# Side-chain substitutions in a minibinder against a cupin domain protein

A tryptophan, the only one in the target, lay in a β-strand at the binding site. The target was a cupin domain-containing protein from Alphaproteobacteria, and the design was an 86-residue minibinder. All structures and binding outcomes here were computed, and none came from an experiment.

Target sequence: MSDMERRSAFALGLAAVAFATPRAAEAQADNQGREIGPGVRQVDLGERESVLPAYKRLRMRDVVIQPGAATPDRAKMNDMLCHMTEGELAVRQNDNHFTVRKGDVWACAKGNTTEGTKNNGGTVAVMRIIDLLPG

Starting binder sequence: SEEEEMLAALRKELEAAFAETPKSDFDALLKKIAAIVEKLFAKPMSDEARISGAAELLKILKEFGEPGFTFVVTGDGTLEFMRSKQ

Predicted complex (target, then binder):
């Protein structure tokens, strides 16, 4: 138990970086974001040095998808972790179709994942993306 | 911590599952991986723990060259695997 206490700081650091909005006050003030498609807005949340050994930097962004709006099928340029923070999305990842709901986490792999999403619900959906960057 | 121990066990058990199961036997791999996750993540998990678990799983899947897997870690800690078709 005591040996794991030193590693607890590392685990908390990993989780804090992955979840924390690095500049929450700045990100909240810049809630305008930018439209990246009809009914789809991206809000940049900042970039940090990675605590994940395989990656050099982590970048966080919210993709805000209005009811009925979709993101197109696109090949991914970097590894990503995706976290539903509000609402739900229909996801097409390669040939798989599945639904993600608040709290669900999934991933995209550079070079192996083409993914698009659709908000078939009646409320706004928010997909928080953690870009996993090699450098 | 309990999370550090679970993540270490997750990696160890997944590495063993990949070592003992032919990569072409996707159904056997899916069953083993699902059983490992269900056993290790039987307790409620924080958002941070789900993110950390997903990151470790993605890393392991890439190390073993299995690009055909799609997975979701649900809010209750269940792991759903889906097989990519061509």
């Amino acid at each position: 138990m005591s040996d794991m206490e030193r590693r607890s700081a590392f685990a908390l650091g990993l989780a804090a970086v992955a979840f924390a909005t690095p500049r929450a006050a700045e990100a909240q003030a810049d809630n305008q974001g930018r439209e990246i498609g009809p009914g789809v807005r991206q809000v940049d949340l900042g970039e940090r040095e990675s605590v994940l050994p395989a990656y050099k930097r982590l970048r966080m962004r919210d993709v805000v998808i209005q009811p009925g709006a979709a993101t197109p099928d696109r090949a991914k340029m970097n590894d990503m972790l995706c976290h539903m923070t509000e609402g739900e999305l229909a996801v097409r990842q390669n040939d798989n179709h599945f639904t993600v709901r608040k709290g669900d986490v999934w991933a995209c792999a550079k070079g192996n994942t083409t993914e698009g999403t659709k908000n078939n619900g009646g409320t706004v959906a928010v997909m928080r993306i953690i870009d996993l960057l090699p450098g | 911590s309990e999370e550090e121990e679970m993540l270490a066990a997750l990696r160890k058990e997944l590495e063993a599952a990949f070592a003992e199961t032919p990569k072409s036997d996707f159904d056997a791999l899916l069953k083993k991986i699902a059983a490992i996750v269900e056993k290790l993540f039987a307790k409620p998990m924080s958002d941070e723990a789900r993110i950390s678990g997903a990151a470790e799983l993605l890393k392991i899947l890439k190390e073993f060259g299995e690009p055909g897997f799609t997975f979701v870690v649900t809010g209750d800690g269940t792991l759903e695997f889906m097989r990519s078709k061509q």

Each round was compared with the current lead, initially the starting binder. Substitutions always refer to binder residues.

## Strand 1 and its surroundings

With Glu5Leu + Val72Glu in round 1, the binder was expected to bind far less tightly. No reliable pose emerged. Glu5, in helix 1, had made no consistent contact, whereas Val72, in strand 1, had rested against target Phe98 and Asp104. A carboxylate beside an aromatic ring and another acid was plausibly unfavorable, although neither substitution was tested alone.

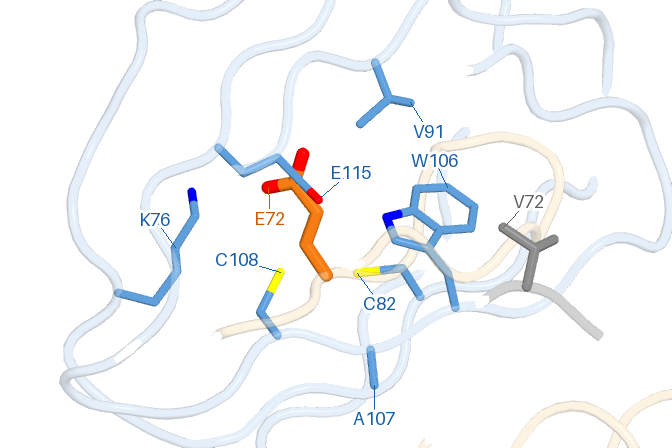
Val72Glu overlaid on the earlier pose near target Trp106 and Ala107, with the old side chain gray, the new one orange and target residues blue. Here and below, any dashes link polar atoms that lie close in one sampled model; the discussion ignores those that don't recur across predictions.

When Lys62Gly + Arg83Met was applied in round 2, predicted binding weakened sharply. The binder could not be placed with confidence. Lys62, in helix 3, had formed a salt bridge with target Asp79, while loop residue Arg83 had only grazed target Asn96. Glycine removed that charge pairing and may also have loosened the helix.

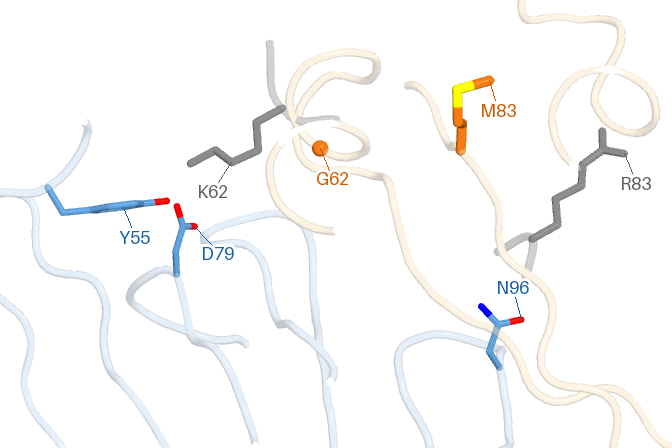
Lys62Gly + Arg83Met overlaid on the earlier pose, with target Tyr55, Asp79 and Asn96.

In round 3, Glu48Asp + Val73Thr made predicted binding much weaker. The pose was again uncertain. Glu48, in helix 3, had lain against target Ala15 and Phe19, and Val73, in strand 1, had paired backbone to backbone with target Val105. A shorter acid and a more polar strand residue may each have suited these nonpolar neighbors poorly.

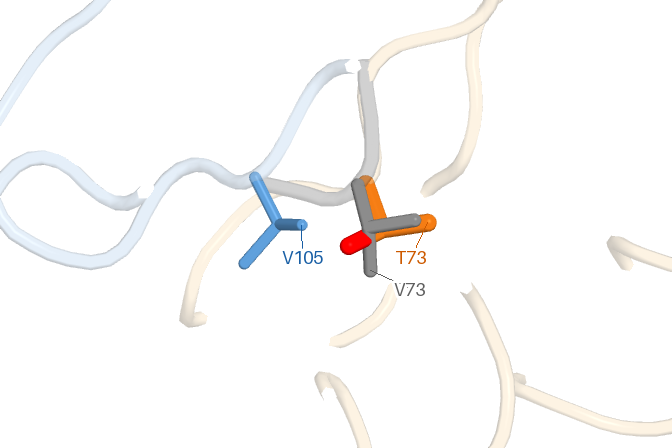
Val73Thr with target Val105.

## The helices and flanking loops

Round 4's Lys59Leu + Gly75Ala was modelled as affinity-enhancing and became the current lead. In helix 3, Lys59 had lacked a stable partner, but leucine met target Tyr55, a good match for a hydrophobic side chain. Loop residue Ala75 kept glycine's backbone hydrogen bond to target Asp104 and added contact with Gly103. This round could not apportion the gain.

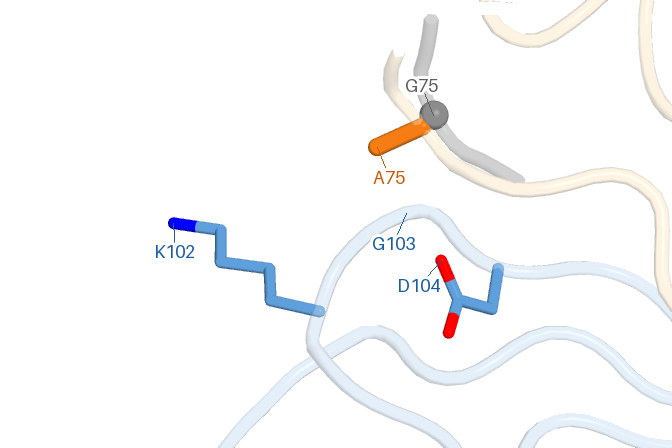
Gly75Ala with target Lys102, Gly103 and Asp104.

With Ser52Ala in round 5, the binder was expected to bind more tightly, and the substitution was carried forward. Ser52, in helix 3, had hydrogen-bonded to the backbone of target Ala11, whereas alanine lay against target Phe10. Nonpolar contact and alanine's helix preference apparently outweighed losing that bond, along with the contacts of binder Asp47 and Pro67 with target Phe19 and Asn112, respectively.

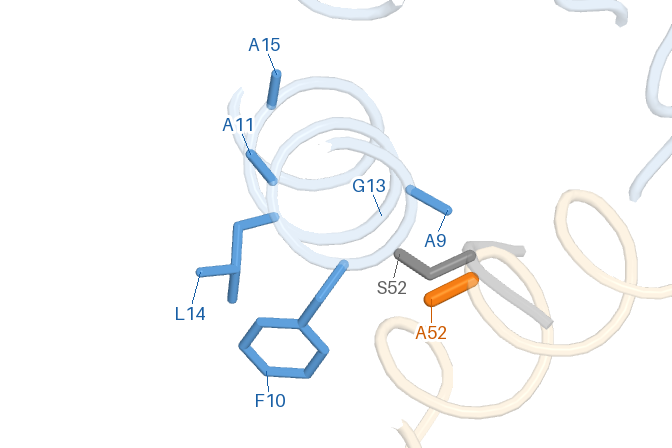
Ser52Ala with target Phe10, Ala11 and Leu14.

When Leu7Phe was applied in round 6, predicted binding weakened. This helix 1 position exchanged target Phe10 for Leu12 as its partner. The larger ring may have fitted less well beside Phe10.

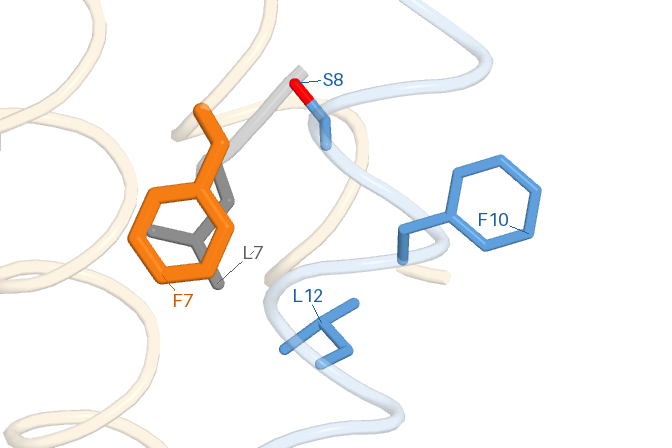
Leu7Phe with target Ser8, Phe10 and Leu12.

In round 7, Ala55Val + Ser84Ile made computed binding much weaker. Val55, in helix 3, retained target Leu81 and reached Leu52, while loop residue 84 traded a hydrogen bond to target Asn96 for contact with Asn94. Binder Thr70 gained a bond to the target Ala107 backbone but lost Asn96 and Phe98, suggesting a disturbed fit along the strand.

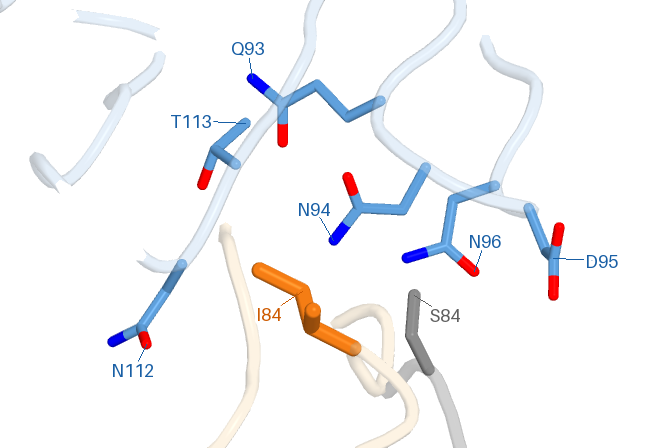
Ser84Ile with target Asn94, Asp95 and Asn96.

Round 8's Arg11Tyr + Arg83Ala was modelled as affinity-reducing. In helix 1, Arg11 had brushed target Arg7, and tyrosine settled against Arg6. Position 83 remained marginal to target Asn96, and binder Pro67 regained target Asn112. These contacts did not explain the decline.

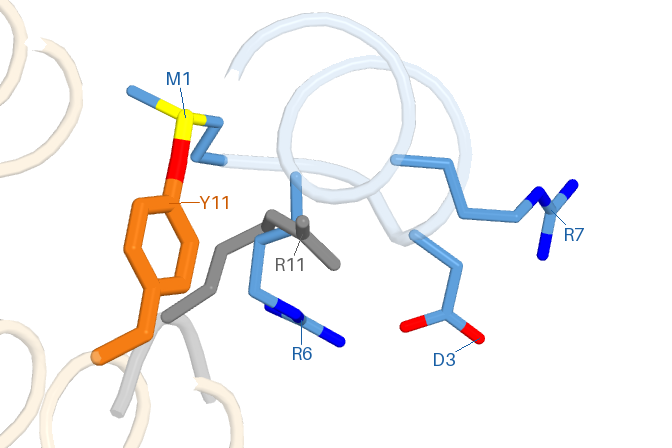
Arg11Tyr with target Arg6 and Arg7.

With Leu59Lys in round 9, the binder was expected to bind far less tightly. Restoring lysine abolished the contact with target Tyr55. This reversal isolated one half of round 4 and supported a real contribution from leucine against the aromatic ring.

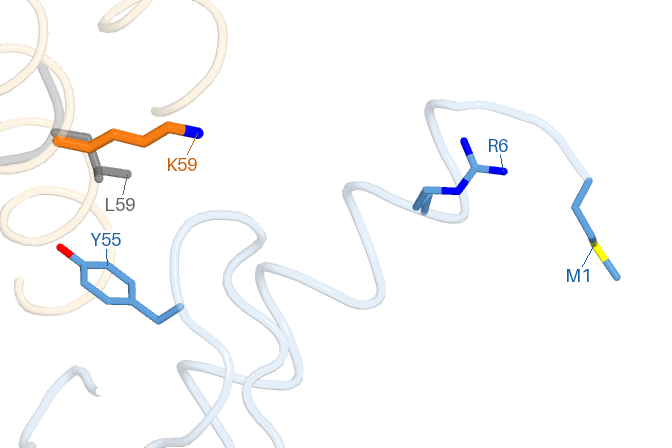
Leu59Lys with target Arg6 and Tyr55.

## The strand pairing and helix 3

When Val73Arg was applied in round 10, predicted binding weakened greatly. No dependable pose remained in place of the pairing with target Val105. A long, charged side chain probably fitted this nonpolar setting badly.

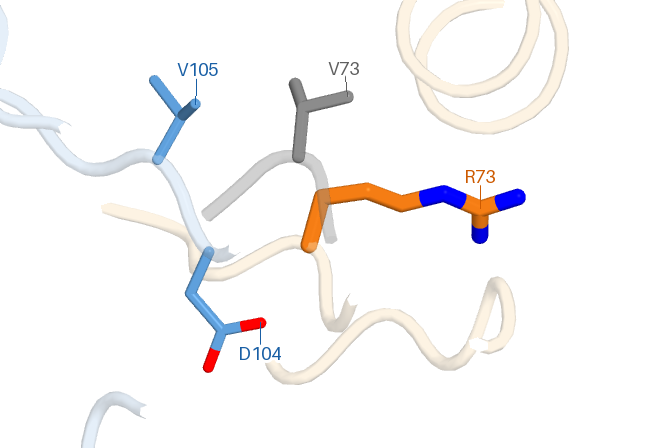
Val73Arg with target Asp104 and Val105.

In round 11, Phe69Leu + Val73Ile made predicted binding stronger, and both entered the current lead. Loop residue Phe69 had skimmed target Gln93 and Ala109, while leucine had no lasting contact. Ile73 preserved the pairing with target Val105, as suits a hydrophobic, β-branched residue. The pose shifted: binder Arg50 replaced binder Ala54 against target Val105, Leu58 replaced Lys62 in packing against target Asp79, and Pro67 regained target Asn112. Neither substitution could be credited alone.

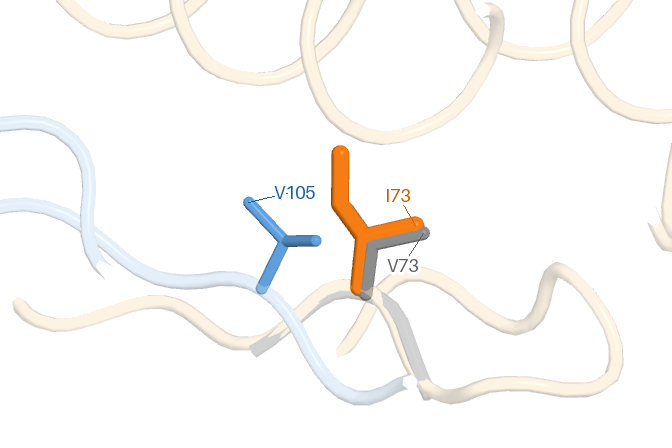
Val73Ile with target Val105.

Round 12's Ala55Trp + Pro67Leu was modelled as strongly affinity-reducing. Beyond alanine's partner, target Leu81, tryptophan reached Gly13, Leu52, Tyr55 and Leu132. Loop residue Leu67 kept target Asn112, adding a backbone hydrogen bond to it and contact with Ala109. The pose moved, so these added contacts may have reflected crowding.

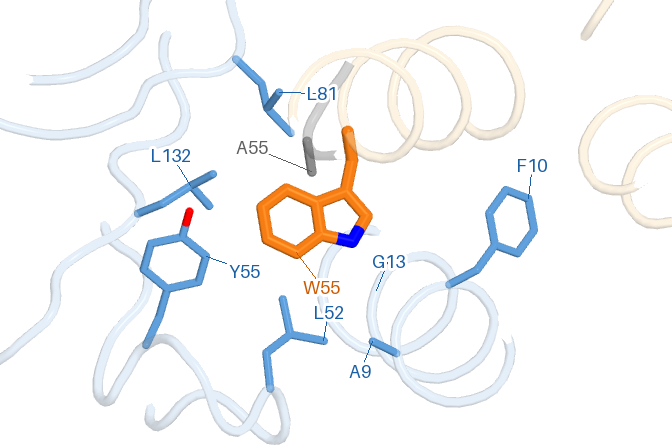
Ala55Trp with target Leu52, Tyr55, Leu81 and Leu132.

## The ends of strand 1 and nearby helix positions

With Ala75Lys in round 13, the binder was expected to bind much less tightly. Contacts with target Gly103 and Asp104 persisted, but the pose shifted, and binder Arg50, Leu58 and Pro67 lost the contacts gained in round 11. Lysine's length, or its charge near target Lys102, may have been responsible.

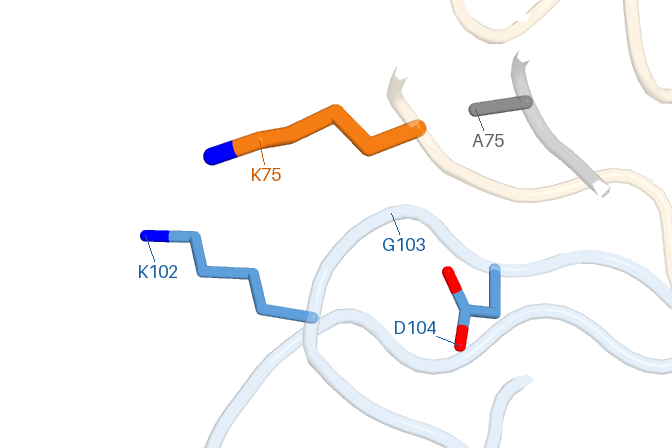
Ala75Lys with target Lys102, Gly103 and Asp104.

When Ile51Gly + Thr70Ser was applied in round 14, computed binding weakened sharply. Ile51, in helix 3, had leaned on target His83, whereas glycine made only glancing contacts. Ser70 kept threonine's hydrogen bonds to target Gln93 and Asn96 but, lacking its methyl group, no longer met Phe98. Both substitutions removed nonpolar surface, a likely cost.

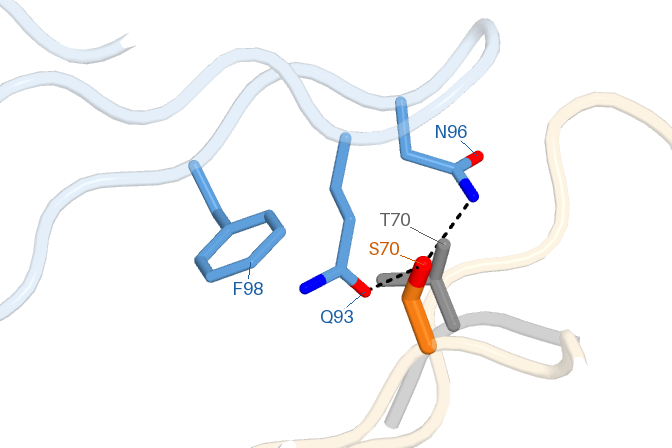
Thr70Ser with target Gln93, Asn96 and Phe98.

In round 15, Gly68Asn + Thr70His made predicted binding far weaker. Loop residue 68, previously in only light contact, gained a hydrogen bond to target Asn112. His70 bonded to target Gln93 and Asn94 and touched Thr113, but abandoned Asn96 and Phe98. As in round 14, binder Phe71 lost target Trp106, and the new polar contacts apparently did not compensate.

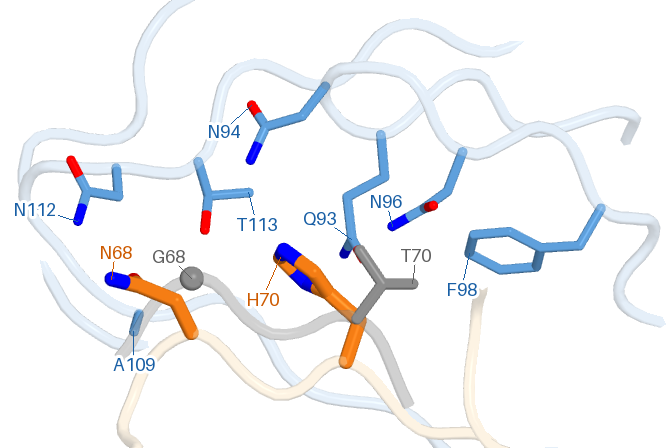
Gly68Asn + Thr70His with target Gln93, Asn94, Asn96, Phe98 and Asn112.

Round 16's Glu48Leu + Val72Met was modelled as strongly affinity-reducing. Position 48 moved from target Ala15 to Val17 and Thr21, while Met72 kept target Phe98 but exchanged Asp104 for Trp106. The pose shifted and binder Ala55 lost target Leu81, suggesting that the new hydrophobic contacts came at the expense of helix 3's seating.

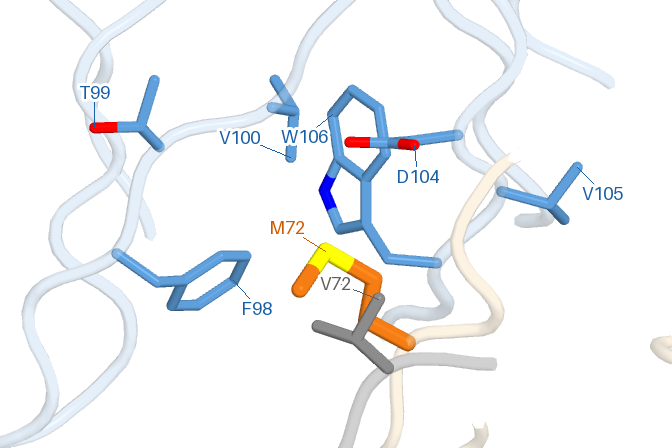
Val72Met with target Phe98, Asp104 and Trp106.

With Ala75Asn in round 17, the binder was expected to bind about as tightly, and the current lead was kept. Asparagine retained the contacts with target Gly103 and Asp104 and added a hydrogen bond to the Lys102 backbone. The cost of desolvating the amide may have offset that bond.

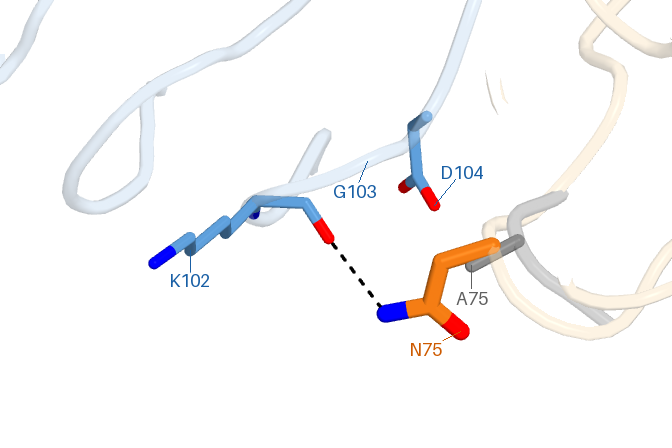
Ala75Asn with target Lys102, Gly103 and Asp104.

When Pro67Gly was applied in round 18, predicted binding weakened. Proline had nestled against target Asn112, which glycine scarcely reached, and binder Phe71 lost target Trp106. The rigid proline ring probably helped to position the loop leading into the strand.

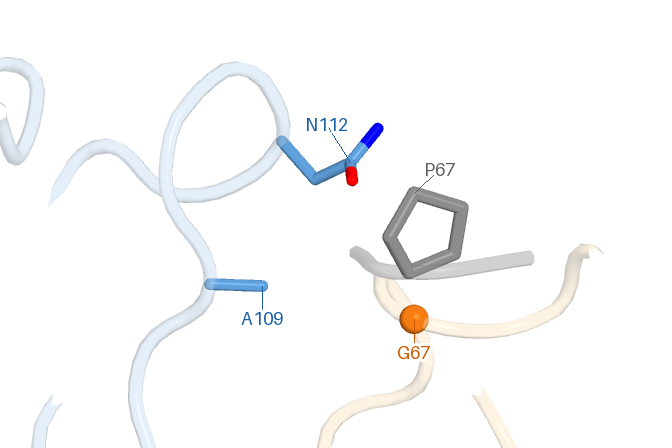
Pro67Gly with target Ala109 and Asn112.

In round 19, Leu58Asn + Pro67Asp made computed binding much weaker. Asn58, in helix 3, kept target Ala107 but lost Asp79, and Asp67 made only slight contact with target Asn112. The pose shifted, and binder Met82 lost target Asn96. Both substitutions put polar groups where nonpolar side chains had fitted, a plausible reason for the decline.

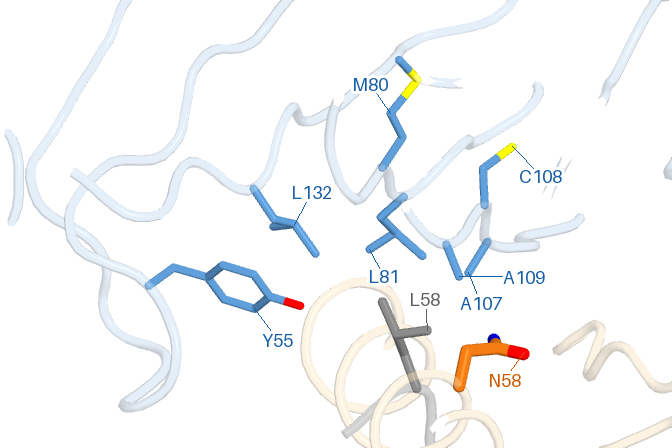
Leu58Asn with target Tyr55, Leu81 and Ala107.

## The whole interface

The best design came from round 11 and carried Ser52Ala + Lys59Leu + Phe69Leu + Val73Ile + Gly75Ala. It was predicted to bind far better than the starting binder, with a confidently modelled interface.

Final binder sequence: SEEEEMLAALRKELEAAFAETPKSDFDALLKKIAAIVEKLFAKPMSDEARIAGAAELLLILKEFGEPGLTFVITADGTLEFMRSKQ

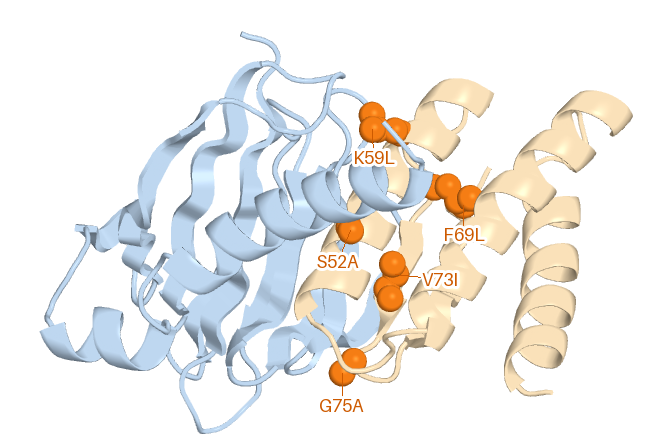
The final complex, with the target pale blue, the binder pale orange and side chains that differ from the start as orange spheres.

The predictions favored a binder strand paired with target Val105, with hydrophobic, β-branched Ile73 at the pairing, Val72 against target Phe98 and Asp104, and Phe71 against Trp106 and Ala107. Binder Thr70 combined hydrogen bonds to target Gln93 and Asn96 with contact to Phe98. Flanking the strand, the preferred residues were a rigid Pro67 and a compact, uncharged alanine or asparagine at 75.

On helix 3, the predictions favored Leu59 against target Tyr55 and a small, nonpolar Ala52 against target Phe10. Binder Ile51, Ala55 and Leu58 met target His83, Leu81 and Ala107, respectively, and Lys62 paired with target Asp79, although these positions were varied only alongside others.

Single substitutions argued against long, positively charged side chains at binder positions 59, 73 and 75, phenylalanine at 7 and glycine at 67. Paired ones cautioned against enlarging Ala55 or replacing Glu48, Thr70 or Val72. Added contacts alone did not raise predicted affinity, particularly when they displaced existing ones.